The target is holo-[acyl-carrier-protein] synthase from Heliobacteriaceae: MDSMAVGCDIVEISRIREAAQRHPRFLRRVFSPAEIAECESRPNPWQSFAARFAAKEAVIKALPAGCSPALTEMEVLRDPAGKPQLFFTGAAAGLVEKSGWNGWSVSLSHDRDHAIATVIAWRTKREEAMRCDL

The starting nanobody, numbered sequentially like the target: QVQLQESGGGLVQAGGSLRLSCAASGNKISLYNVGWYRQAPGKEREFVAGIKRGGGTGYADSVKGRFTISRDNAKNTVYLQMNSLKPEDTAVYYCAVGIFTSFGLGDIFDYWGQGTQVTVSS

Predicted complex (target, then binder):
Amino acid sequence: MDSMAVGCDIVEISRIREAAQRHPRFLRRVFSPAEIAECESRPNPWQSFAARFAAKEAVIKALPAGCSPALTEMEVLRDPAGKPQLFFTGAAAGLVEKSGWNGWSVSLSHDRDHAIATVIAWRTKREEAMRCDL
Amino acid sequence: QVQLQESGGGLVQAGGSLRLSCAASGNKISLYNVGWYRQAPGKEREFVAGIKRGGGTGYADSVKGRFTISRDNAKNTVYLQMNSLKPEDTAVYYCAVGIFTSFGLGDIFDYWGQGTQVTVSS
């Protein structure tokens, strides 16, 4: 039984920008109101949106097969020191608890064209991972 | 660029079975999450079944226990085995592929096939 899990994802920033431009509801389908407000406050918001999209994808990769929390319920927000933090809300909090992964860390990075996210999850108690069906 | 060809549709009596195929060309199907969707006349397109790159599967409630998605990487093909077919399964069936794990964003990010008609008669 693994005591840690890792997920990683990379995304082209332009794919996120173009999705938002072509699909008016895209941002609200993917990001919480708090995430939207935080990203839009930045000089280059598309880097911030893309990094958070990559983080959500990385979380899903770290979770058991069939476990796919709602995208808006996996929040990535910066603390006062500017460090990104993961928060799970609503139904996603229950899904993540059932997975047995109750500690999480995230790191974000980007260059001009791409954003990348890496997440690490760990268990603080011995619990069996449960399959989350779609 | 990846291209998808659906096949295996047709007319079948209620209670019967069909197997749909989604053959990929231009890239390996194993690089993608694959979804089957359907659209009946006058209705919105709906998710039917999906298989992730890592093998995890998901099904709409209306088809659980009757439909099975599978992947054959050697043939570069994803299948949808449809058993115990009902008239309400009548629709055009589409396959779509993408690199993102969420099936809910396929309308935005996925590559789509042209569809194959399934008609279930009573």
């Amino acid at each position: 039984m693994d005591s840690m899990a890792v997920g990683c994802d990379i995304v082209e920033i332009s794919r996120i920008r173009e999705a938002a431009q072509r699909h008016p509801r895209f941002l609200r389908r993917v990001f919480s109101p708090a995430e939207i407000a935080e990203c839009e406050s930045r000089p280059n918001p598309w880097q911030s949106f893309a990094a958070r999209f990559a983080a959500k994808e990385a979380v899903i990769k770290a979770l058991p097969a069939g476990c796919s929390p709602a995208l808006t319920e996996m929040e990535v927000l910066r603390d006062p020191a500017g460090k990104p933090q993961l928060f799970f809300t609503g139904a996603a909090a229950g899904l993540v608890e059932k997975s047995g992964w109750n500690g999480w860390s995230v790191s974000l990075s980007h260059d001009r064209d791409h954003a990348i996210a890496t997440v690490i999850a760990w268990r603080t108690k011995r619990e069996e991972a449960m399959r989350c069906d779609l | 660029q990846v291209q998808l060809q659906e096949s295996g549709g047709g007319l079948v009596q209620a209670g019967g079975s069909l197997r749909l195929s989604c053959a990929a060309s231009g890239n390996k199907i194993s690089l993608y999450n694959v979804g089957w969707y359907r659209q009946a006349p006058g209705k919105e397109r709906e998710f039917v079944a999906g298989i992730k790159r890592g093998g995890g599967t998901g099904y709409a409630d209306s088809v659980k226990g009757r439909f099975t998605i599978s992947r054959d990487n050697a043939k570069n093909t994803v299948y949808l085995q449809m058993n115990s077919l009902k008239p309400e399964d009548t629709a055009v069936y589409y396959c779509a592929v993408g690199i993102f794990t969420s099936f809910g964003l396929g309308d935005i990010f996925d590559y789509w096939g042209q569809g194959t008609q399934v008609t279930v008669s009573s």

All structures and binding effects here are computed rather than measured, and could be mistaken.

Does Gly58Leu/Ser102Thr improve recognition of the target? No, predicted recognition worsens sharply. In the starting design, our first template, CDR2's Gly58 only grazes the target's Leu134, while CDR3's Ser102 rests against its Leu71. Both substitutions add bulk, and the variant has no reliable placement on the target, leaving no new contacts to explain the loss.

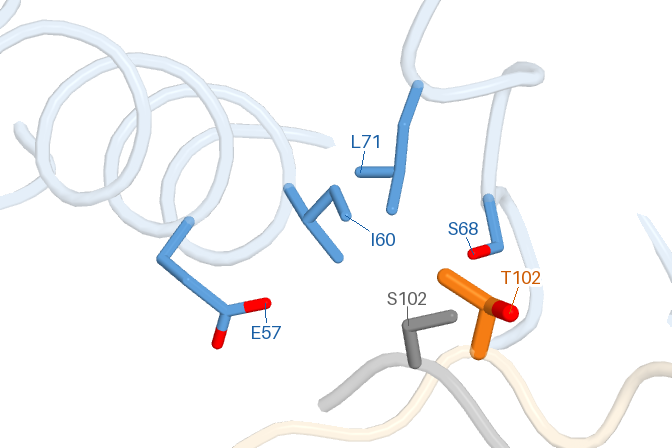
Ser102Thr overlaid on the template's pose near Glu57, Ile60 and Leu71, with the old side chain gray, the new one orange and target residues blue. The close-ups each come from a single predicted structure, whose polar contacts are dashed; only those that persist from model to model count as bonds in the text.

Would the nanobody bind better or worse after Arg53Asn/Gly58Ile? Much worse, according to the prediction. The binder's Arg53, in CDR2, sits close to the target's Lys61, so a neutral asparagine would remove a pairing of like charges. But it arrives with a branched side chain at position 58, and no convincing complex emerges. Either substitution could be responsible.

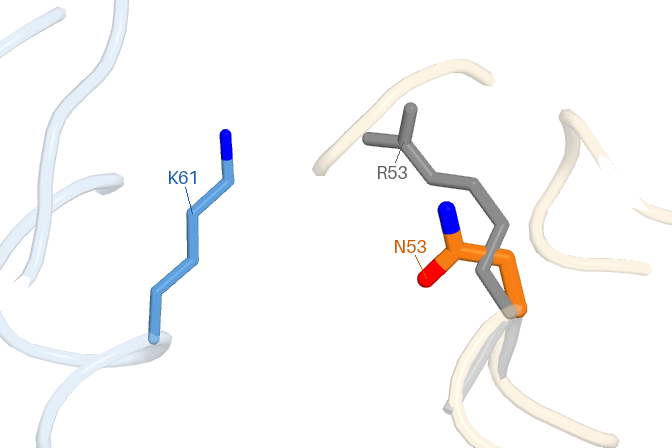
Arg53Asn overlaid on the template's pose, beside the target's Lys61.

What happens to binding if we go with Leu105Phe? It is predicted to get far weaker. Leu105, in CDR3, nestles among the target's Val30, Phe53 and Leu71. Phenylalanine is also hydrophobic, but larger and flatter, and the model cannot settle on a pose with it. This patch seems to care about shape as well as greasiness.

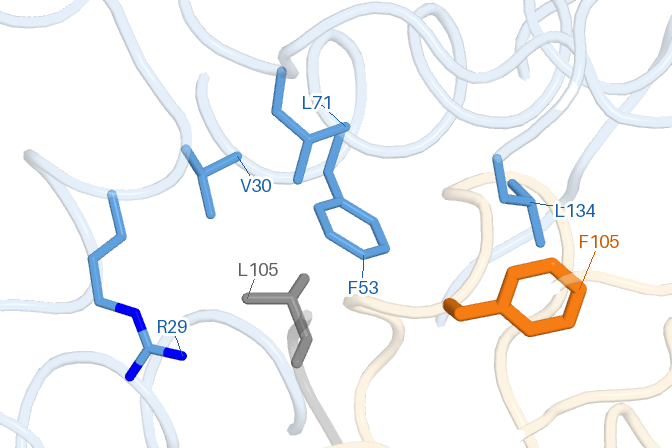
Leu105Phe overlaid on the template's pose, among the target's Val30, Phe53 and Leu71.

Is the target recognized better with Thr101Leu/Leu105Thr/Asp107Glu? No, computed recognition falls steeply. In the template, Thr101 hydrogen-bonds to the target's Glu57 and leans on Lys61, Leu105 fills the hydrophobic patch, and Asp107 forms a salt bridge with the target's Arg29. This step removes a hydroxyl, makes a greasy anchor smaller and more polar, and lengthens the acid. The pose becomes uncertain, and the blame cannot be divided.

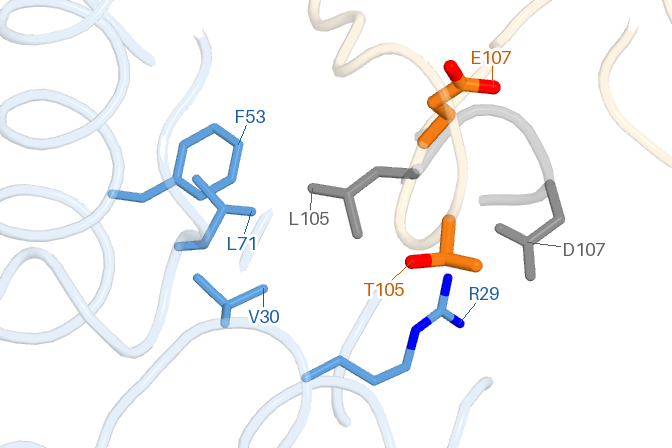
Leu105Thr and Asp107Glu overlaid on the template's pose, with the target's Arg29, Val30, Phe53 and Leu71.

Should we expect stronger or weaker binding from Gly56Ser/Phe100Leu/Phe109Arg? Far weaker, says the model. CDR2's Gly56 just brushes the target's Ala65, but the two CDR3 rings are well engaged: Phe100 lies against the target's Val11, Arg15, Phe53 and Glu57, and Phe109 against Arg15, Ala19, Phe26 and Phe53. No dependable pose remains. Losing both rings and bringing a positive charge near Arg15 are plausible causes.

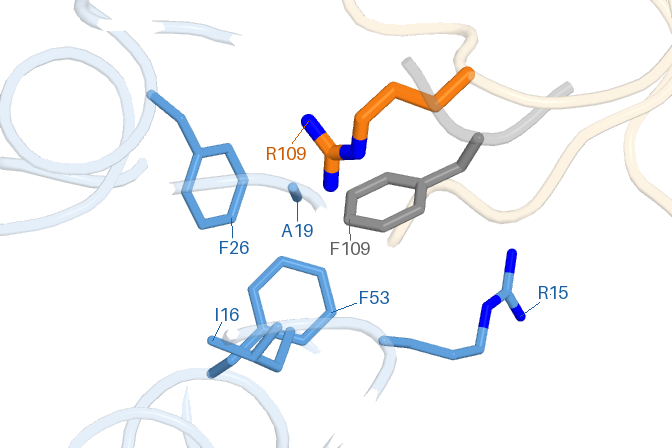
Phe109Arg overlaid on the template's pose, near the target's Arg15, Ala19, Phe26 and Phe53.

What does Thr101Lys do to binding? Predicted binding drops a long way. The binder's Thr101 uses both backbone and side chain to hydrogen-bond with the target's Glu57. A lysine might pair with that acid, but the target's Lys61 is also right there, and the variant does not dock convincingly. The lost hydroxyl, the like charges or both may be the trouble.

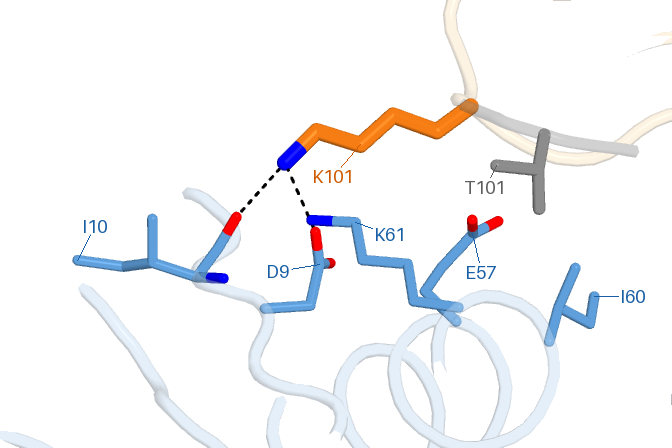
Thr101Lys with the target's Glu57, Ile60 and Lys61.

Does Lys52Phe/Gly58Trp/Phe100Asn confer improved recognition? No, modelled recognition is much poorer. CDR2's Lys52 only skims the target's Ile60, Cys67, Ser68 and Leu134, and Gly58 is similarly peripheral. This step puts large rings at those loose contacts while swapping the well-seated ring at 100 for a small polar amide. The latter looks costly beside the target's Val11 and Phe53, but without a trustworthy pose that is only a guess.

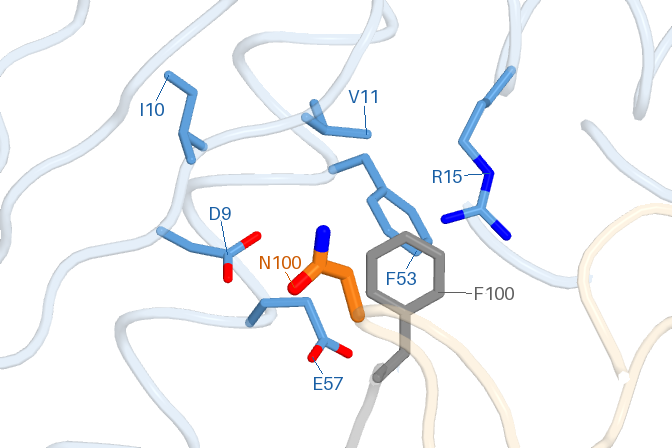
Phe100Asn overlaid on the template's pose, near the target's Val11, Arg15, Phe53 and Glu57.

Would binding be better or worse after Gly58Leu/Ser102Thr/Gly104Asp? Far better, by prediction, and this variant becomes the template. Leu58 now rests on the target's Gly66. Thr102 keeps the contact with Leu71 and adds a backbone hydrogen bond to Glu57, while Asp104, in CDR3, retains the glycine's backbone hydrogen bond to the target's Arg29.

Only Gly104Asp separates this variant from the first step, so it makes the difference in this background. Aspartate may stiffen the loop or complement the arginine's charge, though no new salt bridge appears to confirm the latter.

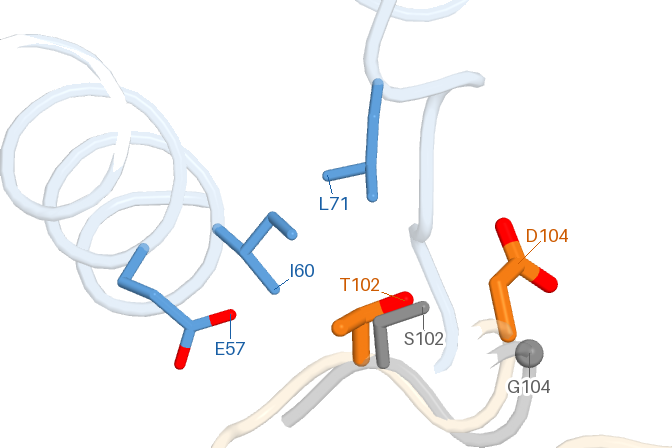
Ser102Thr and Gly104Asp, shown with the target's Glu57, Ile60 and Leu71.

What happens if we go with Ile108Leu? Binding is expected to become much weaker. Ile108, in CDR3, sits against the target's Ala19, His23 and Phe26. Leucine has the same atoms with the branch moved one carbon outward, yet the model loses its grip on the pose. Isoleucine's early branch may fit this surface better or help hold the loop's shape.

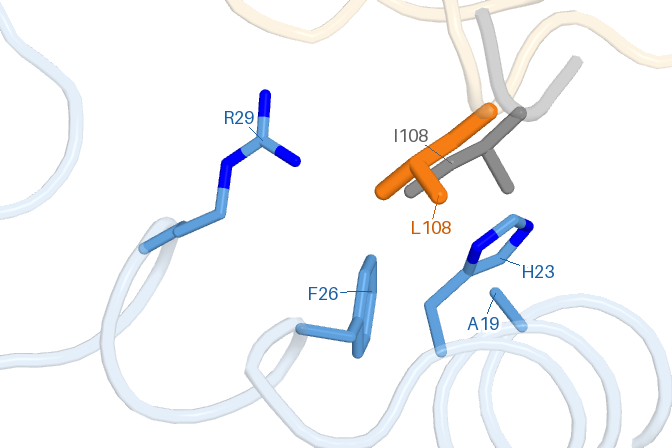
Ile108Leu beside the target's Ala19, His23 and Phe26.

Does recognition improve with Thr102Arg/Leu105Ile? No, it is predicted to worsen greatly. In the template, both binder residues touch the target's Leu71. Arginine is far longer than threonine and carries a charge, while isoleucine reshapes the side chain that also meets the target's Val30 and Phe53. No clear binding mode is found, and either change could be disturbing this shared patch.

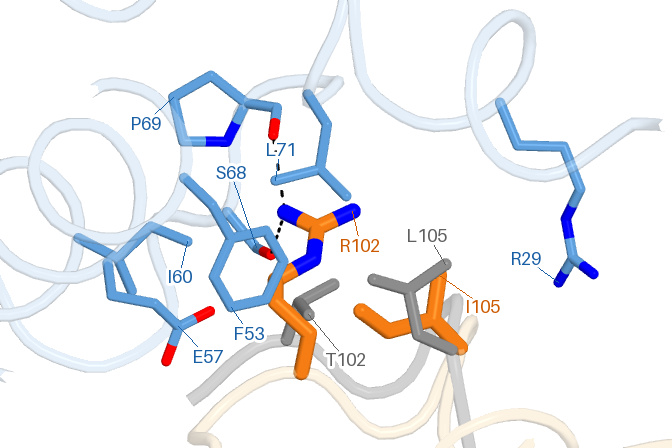
Thr102Arg and Leu105Ile near the target's Phe53, Glu57, Ile60 and Leu71.

Would the nanobody fare better or worse with Thr102Trp/Leu105Ile? Much worse in the model. A bulky, uncharged ring now replaces the threonine beside the target's Leu71, and the placement is again unreliable. Arginine's charge alone therefore cannot explain both losses. Position 102 may have little room, or Leu105Ile, common to both steps, may be harmful enough by itself.

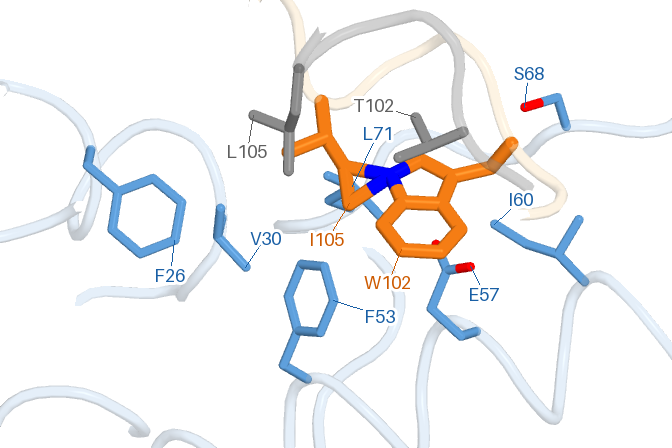
Thr102Trp and Leu105Ile overlaid on the template's pose, near the target's Val30, Phe53, Glu57 and Leu71.

How does binding respond to Asp104Glu/Asp107Gln/Phe109Trp? The prediction is that it weakens severely. Both binder aspartates engage the target's Arg29, Asp104 through its backbone and Asp107 through a salt bridge that neutral glutamine cannot make. Tryptophan also needs more room than Phe109 occupies beside the target's Arg15, Ala19 and Phe26. The complex is left unresolved, with no single culprit identifiable.

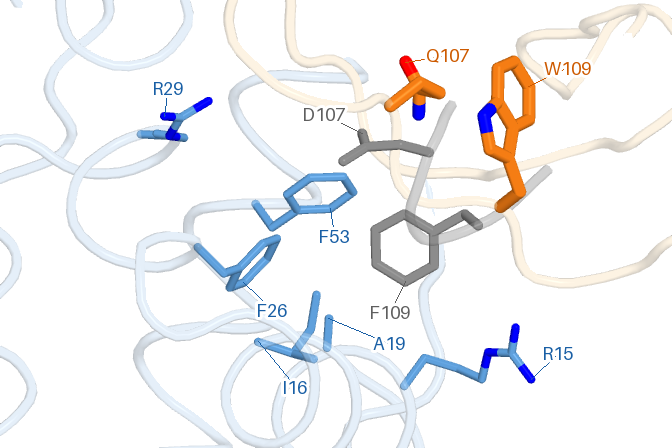
Asp107Gln and Phe109Trp with the target's Arg15, Ala19, Phe26 and Arg29.

Does Leu58Ile/Phe100Trp/Phe109Arg help the nanobody recognize its target? No, computed recognition is far worse. The step reshapes the side chain lying on the target's Gly66, enlarges the ring next to its Val11 and Phe53, and again puts arginine near its Arg15. No credible pose results. Leucine, asparagine and tryptophan have now all appeared at 100 in much poorer variants, though always alongside other substitutions.

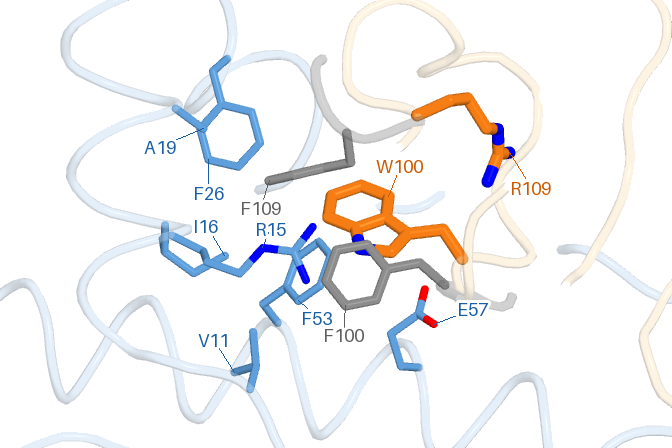
Phe100Trp and Phe109Arg overlaid on the template's pose, near the target's Val11, Arg15, Phe26 and Phe53.

Is binding better or worse after Phe109Ala? Far worse, as modelled. Alanine removes the ring that covers the target's Arg15, Ala19 and Phe26 without adding charge or bulk, and that alone leaves the pose in doubt. The ring's own packing appears to matter, which would also fit the losses in variants carrying arginine here.

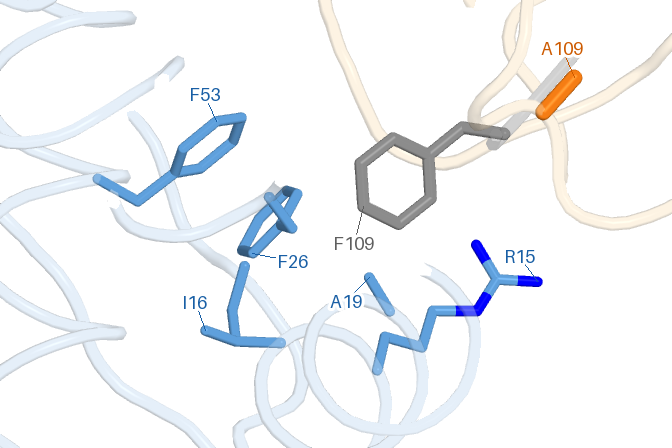
Phe109Ala with the target's Arg15, Ala19 and Phe26.

What becomes of binding with Asp107Arg? It is predicted to fall sharply. The substitution replaces the binder's half of a salt bridge with a positive charge facing the target's Arg29, and the model cannot place the nanobody with any assurance. Turning attraction into repulsion is the likely reason, although the extra length may also count.

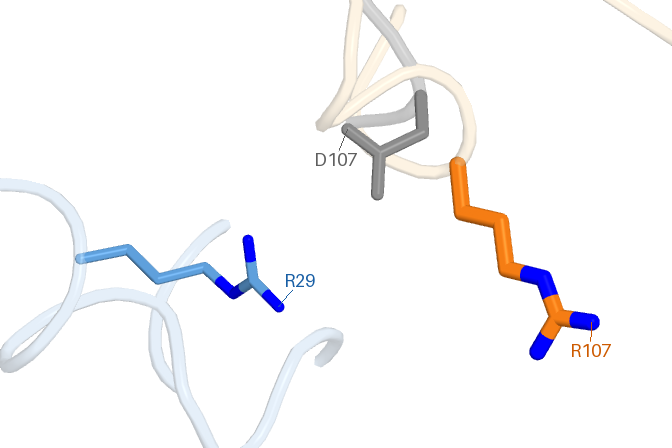
Asp107Arg beside the target's Arg29.

Does Ile99Val give improved recognition? Yes, predicted recognition improves, and the substitution joins the template. This CDR3 residue makes only glancing contact with the target's Arg15, before and after losing a methyl group, so its own contacts do not explain the gain. Elsewhere, the binder's Arg53 is no longer close to the target's Lys61. A subtle repositioning may have eased that repulsion.

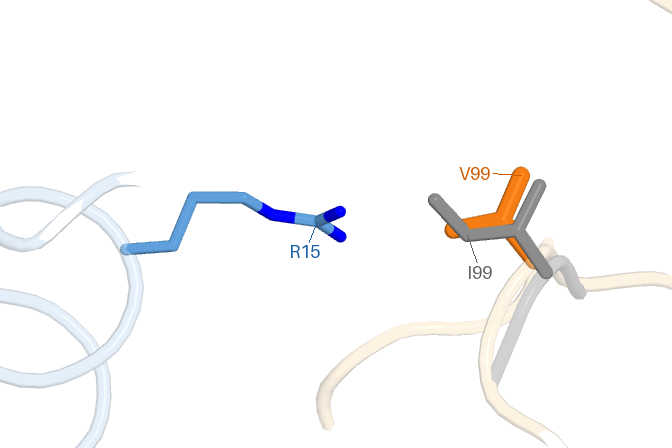
Ile99Val near the target's Arg15.

Would the nanobody bind better or worse after Lys52Arg/Thr101Glu? Better, the model suggests, and both substitutions are carried forward. Where Lys52 only brushed the target, Arg52 hydrogen-bonds to the backbone of its Ala65. Glu101 gives up threonine's side-chain hydrogen bond to the target's Glu57 but keeps the backbone one, and lies along Glu57, Ile60 and Lys61. The binder's Thr102 also makes renewed contact with the target's Leu71.

The hydroxyl at 101 thus looks dispensable here. An acid may suit the nearby Lys61 better than lysine did, but no salt bridge is seen, and the two substitutions cannot be credited separately.

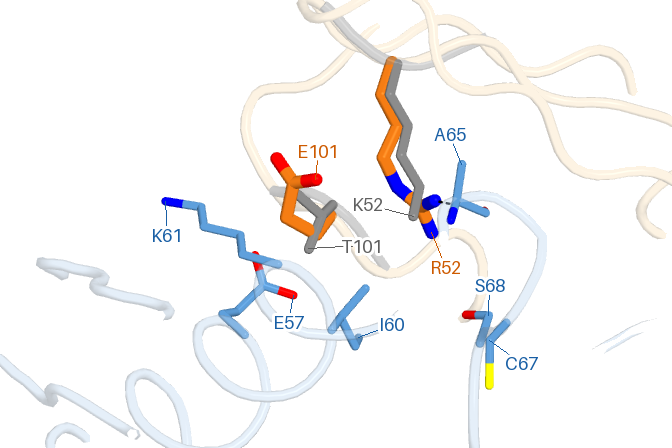
Lys52Arg and Thr101Glu with the target's Glu57, Ile60, Lys61 and Ala65.

What happens to binding if we go with Thr57Tyr/Leu105Asp? It gets far weaker in the prediction, so the template stands. CDR2's Thr57 hardly reaches the target's Ala65 and Gly66, whereas Tyr57 lies against Gly66 and makes a backbone-to-backbone hydrogen bond with it. Asp105 trades leucine's contacts with the target's Val30, Phe53 and Leu71 for a salt bridge to Arg29.

The pose shifts, and the binder's Arg53 gains salt bridges to the target's Asp9 and Glu57. Meanwhile, the binder's Arg52 loses its bond to Ala65, Leu58 leaves Gly66, and Phe100 leaves Glu57. The new polar contacts apparently cannot make up for the lost hydrophobic anchor and the rearrangement.

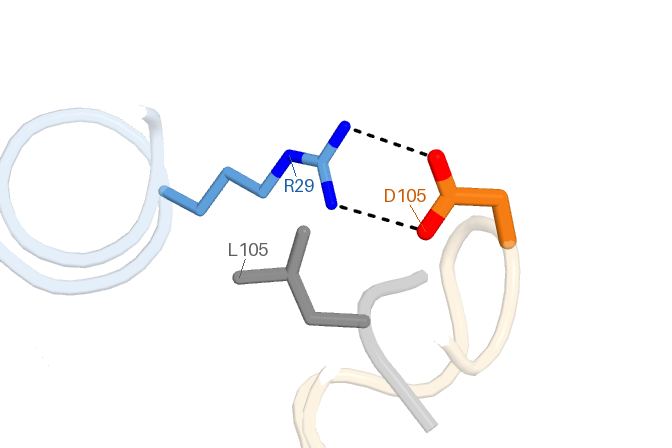
Leu105Asp near the target's Arg29, with the previous binder overlaid on the new pose.

The best design overall carries Lys52Arg/Gly58Leu/Ile99Val/Thr101Glu/Ser102Thr/Gly104Asp. It has a confidently modelled interface and is predicted to bind far better than the start.

Its sequence is: QVQLQESGGGLVQAGGSLRLSCAASGNKISLYNVGWYRQAPGKEREFVAGIRRGGGTLYADSVKGRFTISRDNAKNTVYLQMNSLKPEDTAVYYCAVGVFETFDLGDIFDYWGQGTQVTVSS

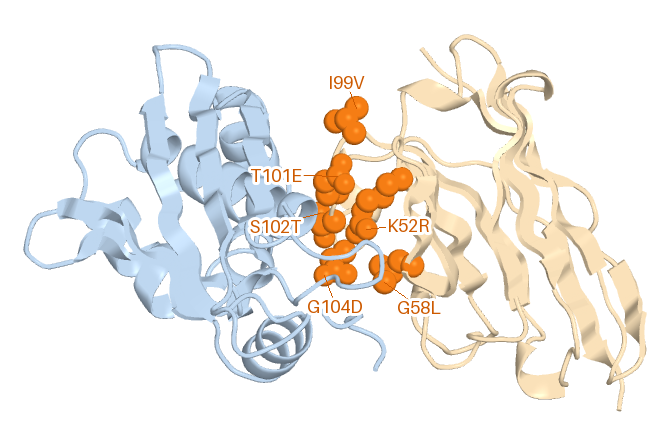
The final complex, with the target pale blue, the binder pale orange and side chains that differ from the start as orange spheres.

For this target, the predictions favor a CDR3 with closely fitted hydrophobic side chains: Phe100 against the target's Val11 and Phe53, Leu105 among Val30, Phe53 and Leu71, and Ile108 and Phe109 around Phe26. The evidence is most direct at 105, 108 and 109, where single substitutions cost heavily.

Around that core, they favor aspartates at binder positions 104 and 107 by the target's Arg29, and Glu101 and a compact Thr102 with backbones bonded to its Glu57. Valine is preferred to isoleucine at 99. In CDR2, Arg52 and Leu58 reach the target's loop around Ala65 and Gly66, though neither gain is isolated. The predictions argue against positive charge at 101 or 107, against removing the ring at 109, and against reshaping the hydrophobic anchors, even by a swap as mild as isoleucine to leucine.